# Editing a minibinder against a Peribacillus simplex peptidase

The target is a peptidase from Peribacillus simplex.

Target sequence: MVCPISACTPTLNLRRLGLRRFSLPLDWVYTESFAEVARLYKNQFKGYMELKNLTLVDGSGTYFDDDVDINAVNTYLVRDNHYKVTSVHDFPILPDKEWFETYPDFKENSDKRIARFNETINNSDSILFVRWSTKSDQAYLFQQEMQDMLKEKEFTVLINISPLG

Starting binder sequence: ERTYIFTVTGPDPASFALGFGPGTFVFIVRDEDDGNDYTVILRQLSEDDPNDYEATLRRLDDPDDVVSRRVTVIFLDPPPQ

Modelled complex:
Amino acid sequence: MVCPISACTPTLNLRRLGLRRFSLPLDWVYTESFAEVARLYKNQFKGYMELKNLTLVDGSGTYFDDDVDINAVNTYLVRDNHYKVTSVHDFPILPDKEWFETYPDFKENSDKRIARFNETINNSDSILFVRWSTKSDQAYLFQQEMQDMLKEKEFTVLINISPLG
Amino acid sequence: ERTYIFTVTGPDPASFALGFGPGTFVFIVRDEDDGNDYTVILRQLSEDDPNDYEATLRRLDDPDDVVSRRVTVIFLDPPPQ
């Protein structure tokens, strides 16, 4: 039986490539505050995740391969001390490799994600920013900073605050 | 032209944690500027552009006050696990 390469090339690989192609830079990271996110966007990601600013943080995450239930590769937690952002899912723990050996691949993917973010912002008529956890005063600071950057572009901020709110 | 801030007011935030990628999110939110509560439904329009959504906003105390619009959704952090 002859299996066409496209039929034997796993559909999962195409889906995973599609997912990575469409990911934005903050989809898979922990950010410590809304203010740091606004600063990152206003600086146009200058200096983001530069190797000299990265340190390991205690703990580990899991590498997300896809929605299929498979054994996940564990990841290092890597913090950018300049922007106070922690990568949870980008630096796989691999046999016989130091954490920084995968940095060139990460940097290439990160640069693509940043380019997509810029293109997405530029092409959008209306943007909805969603942050799951923050205080409302940090949301107003983000609104102020982003208004200066986005100028005439309409945007909305949706935040998840304490249930007592 | 104006920016808005909505606060999720639902009793269980897990009800809106359907994932980062394609899908539908439903929130009960408060607009901090006008003080009204809304149901917000974010429905992804295609898998080819995972940031392209239809946002439907329905006022809780006036169900005839419904608007929908196309928005680009940018998540600033992952939802809680």

All structures and binding effects described here are predicted by computation, not measured at the bench.

## Binder strand 5 and the nearby loops

The first mutant combines Pro50Ala, Ile74Trp and Gln81Val. In the starting design, our initial template, binder Pro50 rests on target Phe22 and Gln81 has no steady partner. Binder Ile74 sits among target Leu24, Phe117, Ile121, Ile127 and Phe129, its backbone paired with Leu128 and Val130. The mutant ranks lower and cannot be placed reliably on the target. Tryptophan may overfill that hydrophobic pocket, though the edits cannot be separated.

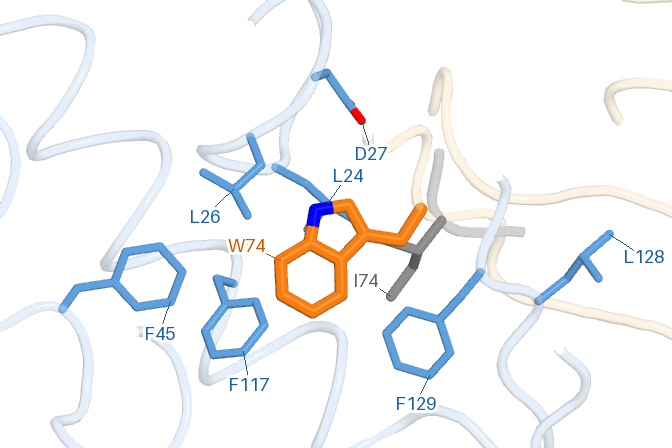
Ile74Trp near target Leu24, Phe117 and Phe129, with the old side chain gray, the new one orange and target residues blue. In every panel, a dashed line is a polar contact in that particular model; only those that persist from model to model count as bonds in the text.

Next come Val29Ile, in strand 2, and Asn51Val, in a loop. Binder Val29 grazes target Leu158, while Asn51 lies against target Leu24. This is a far poorer predicted binder. Its placement is uncertain, so the contacts offer no explanation.

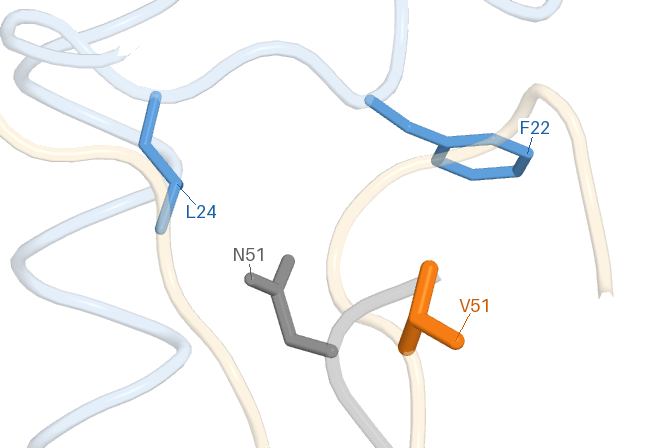
Asn51Val, laid onto the template's pose, with target Phe22 and Leu24.

Thr72Tyr changes a strand 5 residue that touches and hydrogen-bonds to target Ser124 while pairing its backbone with Ser126 and Leu128. The edit is predicted to destabilize the complex greatly, and no dependable pose emerges. A small hydroxyl-bearing side chain probably suits this spot, whereas tyrosine holds its hydroxyl much farther out and may crowd the paired strands.

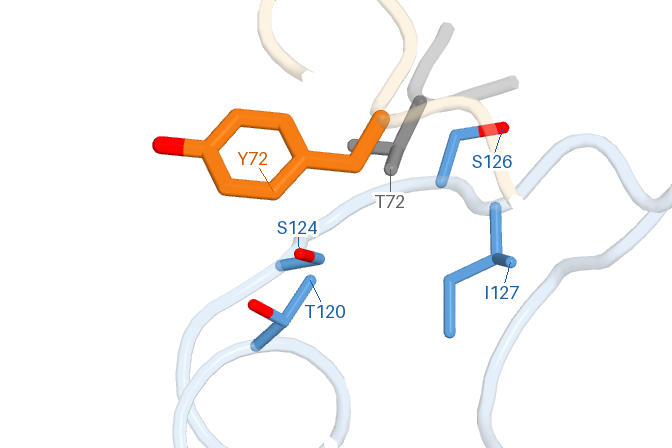
Thr72Tyr with target Thr120, Ser124, Ser126 and Ile127.

Pro78Lys lies in the binder's tail, beyond strand 5, where proline touches only target Val29. The mutant is predicted to bind better and becomes the template. Lys78 lies along target Trp28, Val29, Tyr30, Val88 and His89, and forms a backbone hydrogen bond with Val29. The gain plausibly comes from a longer side chain and a backbone freed from the proline ring.

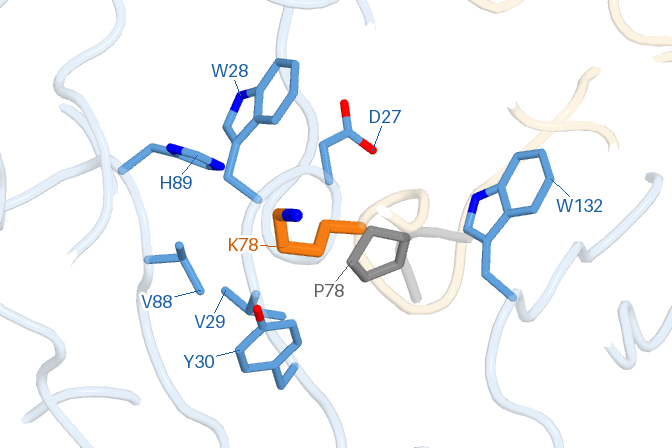
Pro78Lys with target Trp28, Val29, Tyr30, Val88 and His89.

Tyr4Arg, Gln44Arg and Asp77Asn arrive together. Binder Tyr4 pairs its backbone with target Val157, and Gln44 has no steady contact. Binder Asp77 touches target Thr31, Arg131 and Trp132, forms a salt bridge with Arg131, and hydrogen-bonds to the backbone of Trp132 and Ser133. The mutant ranks higher, so all three edits carry forward. In a shifted pose, Arg4 keeps the backbone pairing and Arg44 finds no steady partner. Asn77 gives up the salt bridge but still holds target Thr31 and Trp132. These contacts do not explain the gain or single out an edit.

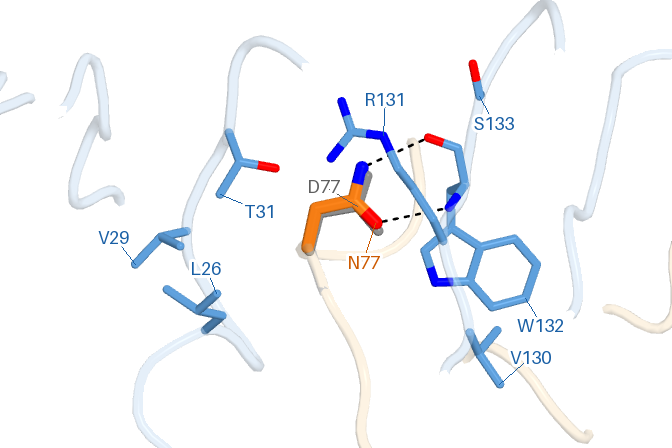
Asp77Asn with target Thr31, Arg131, Trp132 and Ser133.

Asn77Met, Lys78Trp and Pro80Thr all alter the tail. In this template, Asn77 meets target Thr31 and Trp132, Lys78 leans on target Trp28, and Pro80 has no lasting contact. The combination is inferior by the score. The pose moves, bringing Met77 to target Ala7, Val29, Tyr30 and Thr31, Trp78 to target Ala7, Trp132 and Ser162, and Thr80 to target Tyr30. Binder Pro79 leaves target Trp132. The larger hydrophobic side chains may draw the tail into a less favorable arrangement.

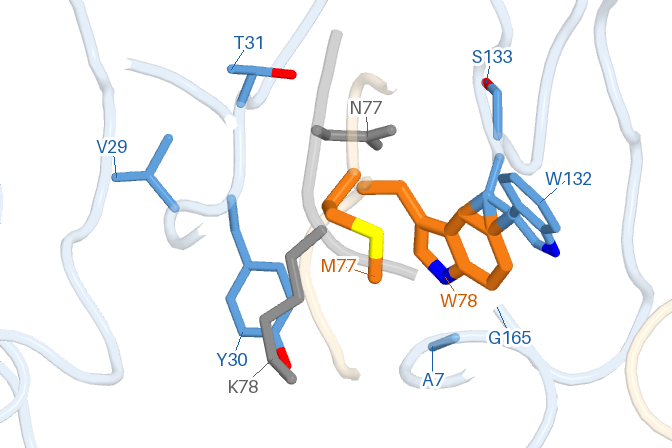
Asn77Met and Lys78Trp with target Ala7, Val29, Tyr30, Thr31 and Trp132.

## Binder strand 1 and the two termini

Thr3Ser removes a methyl group in strand 1. Binder Thr3 contacts target Gln143 and Phe155, hydrogen-bonding to Gln143 through its backbone and to Gln147 through its side chain. The edit is predicted to stabilize the complex and joins the template. Ser3 keeps the backbone bond and the Phe155 contact, and its side chain now bonds to both glutamines. Without the methyl, the hydroxyl probably has more freedom to settle between them.

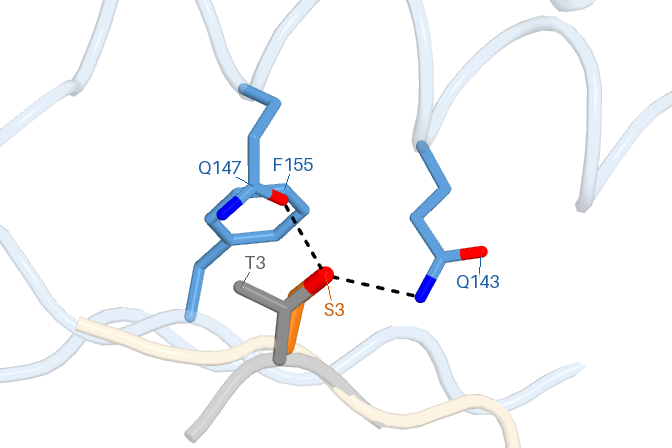
Thr3Ser with target Gln143, Gln147 and Phe155.

Glu1Trp replaces the binder's first residue, which only brushes target Lys151 and Glu152. The ranking is about the same, and the template stays. Trp1 reaches target Thr156, while contacts elsewhere come and go. A chain end may be too mobile to profit from a large ring.

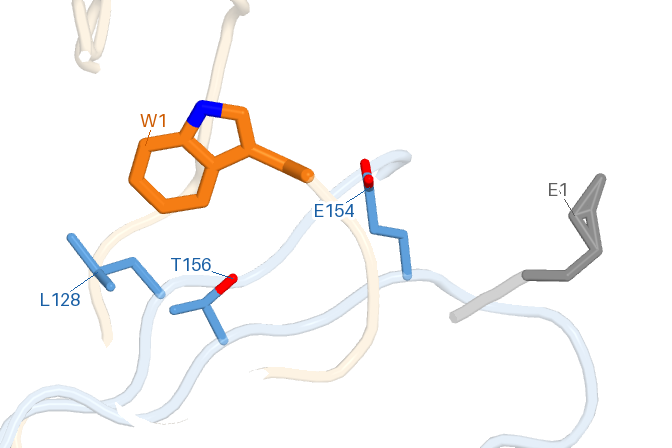
Glu1Trp with target Leu128, Glu154 and Thr156, the old binder laid onto the new pose.

Another mutant carries Ser3Thr, Glu47Asp and Pro79Lys. Binder Ser3 bridges target Gln143 and Gln147, Glu47 has no steady partner, and Pro79 rests on target Trp132. It is predicted to bind far worse. Thr3 loses the Gln147 bond, Asp47 skims target Leu19, and Lys79 moves to target Tyr30. As the pose shifts, binder Asp49 and Asn51 lose their polar links to target Arg116, and binder Phe75 leaves Trp132. Undoing the serine probably contributes, but its share is unknown.

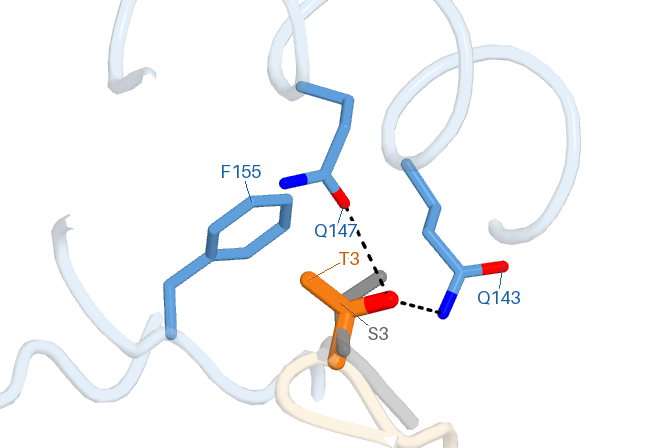
Ser3Thr with target Gln143, Gln147 and Phe155.

Pro79Gly, on its own, removes the ring that lies against target Trp132. Predicted binding is essentially unchanged, and the edit is not kept. Gly79 only grazes target Tyr30, and in the altered pose binder Pro13 meets Trp132 while binder Phe75 leaves it. Gains and losses may roughly cancel.

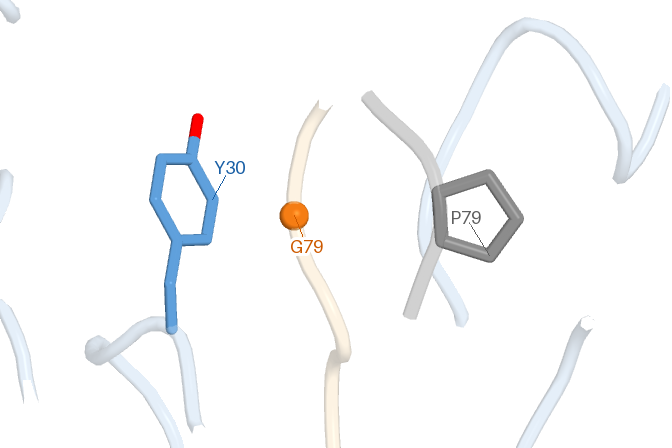
Pro79Gly with target Tyr30, the old binder laid onto the new pose.

Pro79Arg puts a long, charged side chain at the same contact with target Trp132. This mutant ranks about level with the template, which is retained. Arg79 hardly reaches the tryptophan. Together with the glycine result, this suggests that the proline's contact is dispensable.

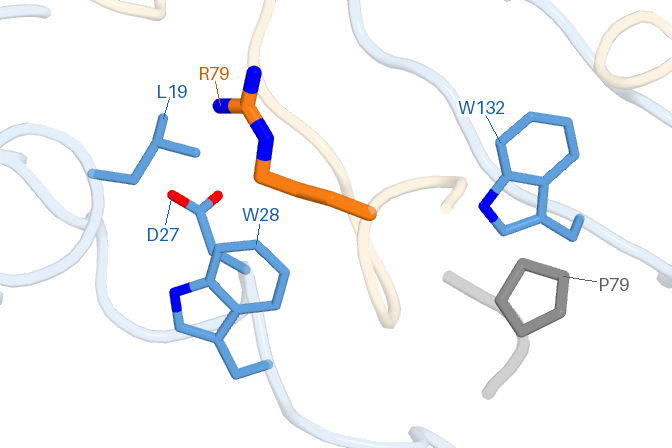
Pro79Arg with target Leu19, Asp27, Trp28 and Trp132, the old binder laid onto the new pose.

## The loop near target Phe22 and the hydrophobic contacts

Asp48Asn neutralizes a binder loop residue in glancing contact with target Phe22. It makes no real difference to the ranking and is not carried forward. Asn48 touches Phe22 just as lightly, so the charge seems unimportant here.

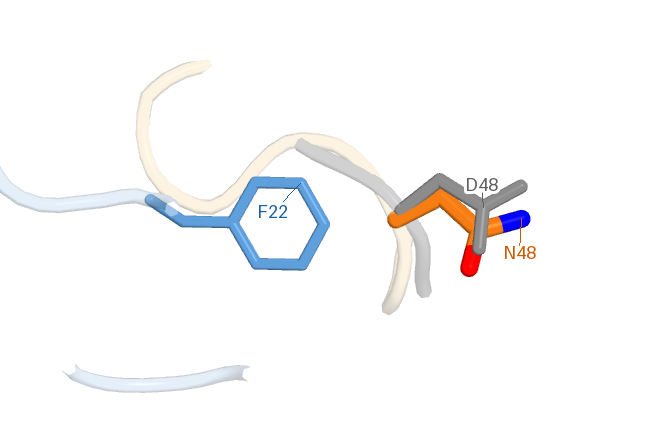
Asp48Asn beside target Phe22.

Asn51Leu is paired with Leu76Ile. Binder Asn51 touches target Leu24 and hydrogen-bonds to Arg116. Binder Leu76 sits against target Leu26, Phe34 and Arg131, with backbone bonds to Val130 and Trp132. The result is a poorer predicted binder. Leu51 keeps the Leu24 contact, but its side chain cannot bond to Arg116, and binder Asp49 loses its salt bridge there too. Ile76 contacts target Phe34, Val37, Phe129, Arg131 and Phe142 but loses the backbone bond to Trp132. Either edit could be responsible, although both mutants with a hydrophobic residue 51 rank lower.

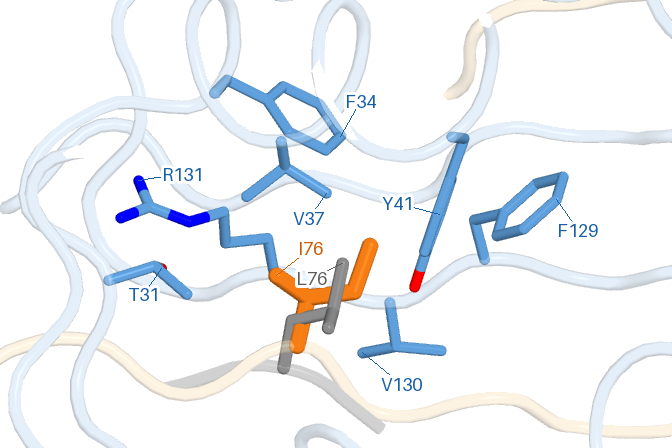
Leu76Ile with target Phe34, Val37, Tyr41, Phe129 and Arg131.

Phe6Asp, Val71Glu and Pro79Ala span strand 1, strand 5 and the tail. Binder Phe6 covers target Thr156 and Leu158 while pairing its backbone with Val157 and Ile159. Binder Val71 touches target Leu128, and Pro79 touches target Trp132. The mutant ranks far lower, with no trustworthy placement. Since position 79 tolerates glycine and arginine, the likelier cause is putting negative charges against the target's leucines, though neither acidic edit is tested alone.

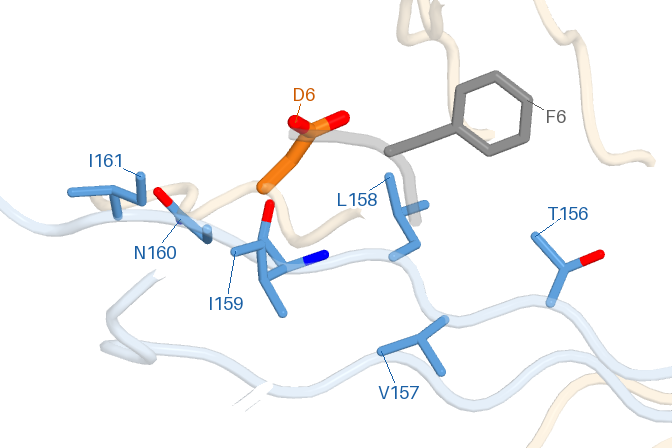
Phe6Asp, laid onto the template's pose, with target Thr156, Val157, Leu158 and Ile159.

## Polar positions around the strands

Ser3Thr and Asn77Asp restore two starting residues. Binder Ser3 bonds to target Gln143 and Gln147, while Asn77 here touches target Tyr30, Thr31, Arg131 and Trp132 and hydrogen-bonds to Thr31. The pair is predicted to destabilize the complex. The Thr3 side chain bonds to neither glutamine, and Asp77 regains the salt bridge with target Arg131. Losing the serine could account for the drop, so the effect of aspartate itself remains uncertain.

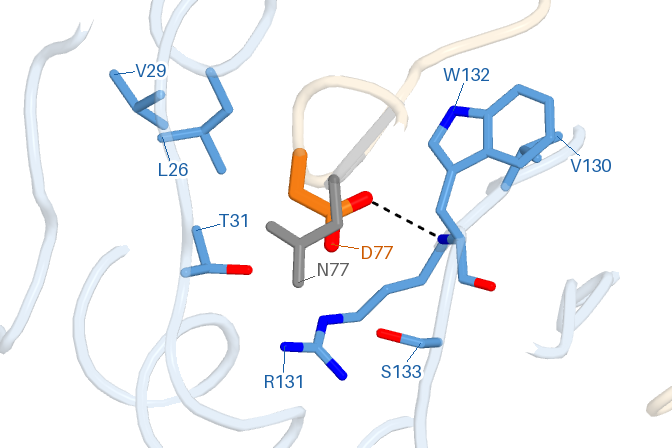
Asn77Asp with target Thr31, Arg131, Trp132 and Ser133.

Glu1Asp and Asp12Ser change binder loop positions. Glu1 brushes target Lys151 and Glu152, and Asp12 has no steady contact. The mutant is superior by the score and becomes the template. Asp1 has no lasting partner, and Ser12 just reaches target Asn160. Elsewhere, binder Leu18 meets target Trp28, Ile74 meets target Ile121, and the Leu76 backbone bonds to target Thr31, while binder Phe6, Phe27 and Val29 lose contact with target Leu158. The edited residues' own contacts do not explain the gain, which may be indirect.

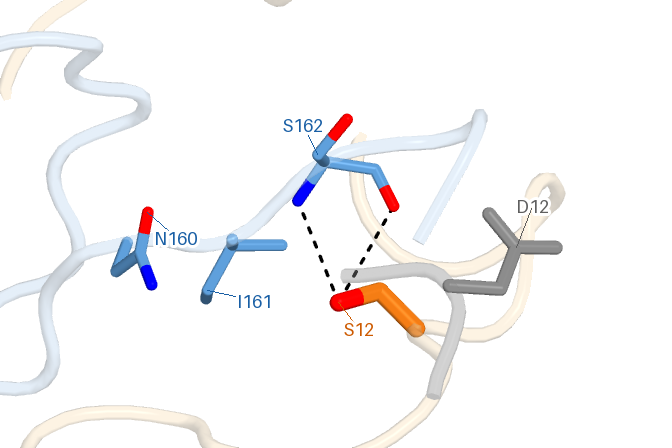
Asp12Ser with target Asn160, Ile161 and Ser162, the old binder laid onto the new pose.

## The whole interface

This last template is the best design and ranks far higher than the start, with a confidently predicted interface. It carries Glu1Asp, Thr3Ser, Tyr4Arg, Asp12Ser, Gln44Arg, Asp77Asn and Pro78Lys.

Final binder sequence: DRSRIFTVTGPSPASFALGFGPGTFVFIVRDEDDGNDYTVILRRLSEDDPNDYEATLRRLDDPDDVVSRRVTVIFLNKPPQ

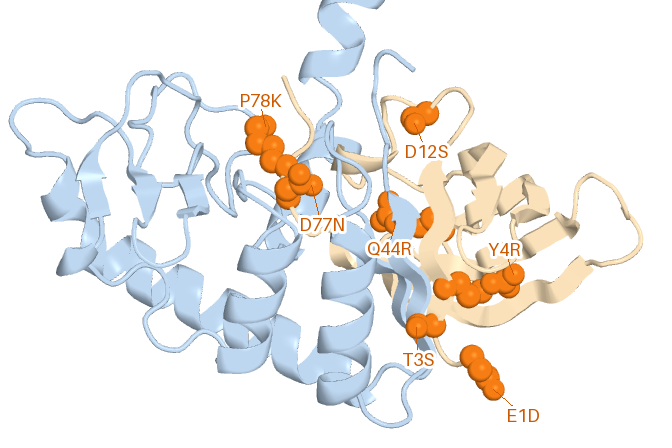
The final complex, with the target pale blue, the binder pale orange and side chains that differ from the start as orange spheres.

The predictions favor a binder that pairs strand 1 with the target backbone from Phe155 to Ile159, and strand 5 with the stretch from Ser126 to Val130. Hydrophobic binder side chains support this pairing: Ile5, Phe6 and Val8 along one strand, and Val71, Val73, Ile74 and Phe75 along the other. Binder Leu76 then reaches target Phe34, Tyr41, Phe129 and Phe142.

Single edits give the clearest guidance: serine at binder position 3 between target Gln143 and Gln147, threonine over tyrosine at 72 beside target Ser124, and lysine over proline at 78 along target Trp28 to Tyr30. Combined edits more tentatively favor asparagine at 51, near target Arg116, and at 77, near target Thr31 and Trp132. Binder positions 1, 48 and 79 tolerate the single edits tried. The predictions argue against bulk at 72 and, less certainly, against bulk at 74, acidic residues at 6 and 71, and large hydrophobic residues at 77 and 78.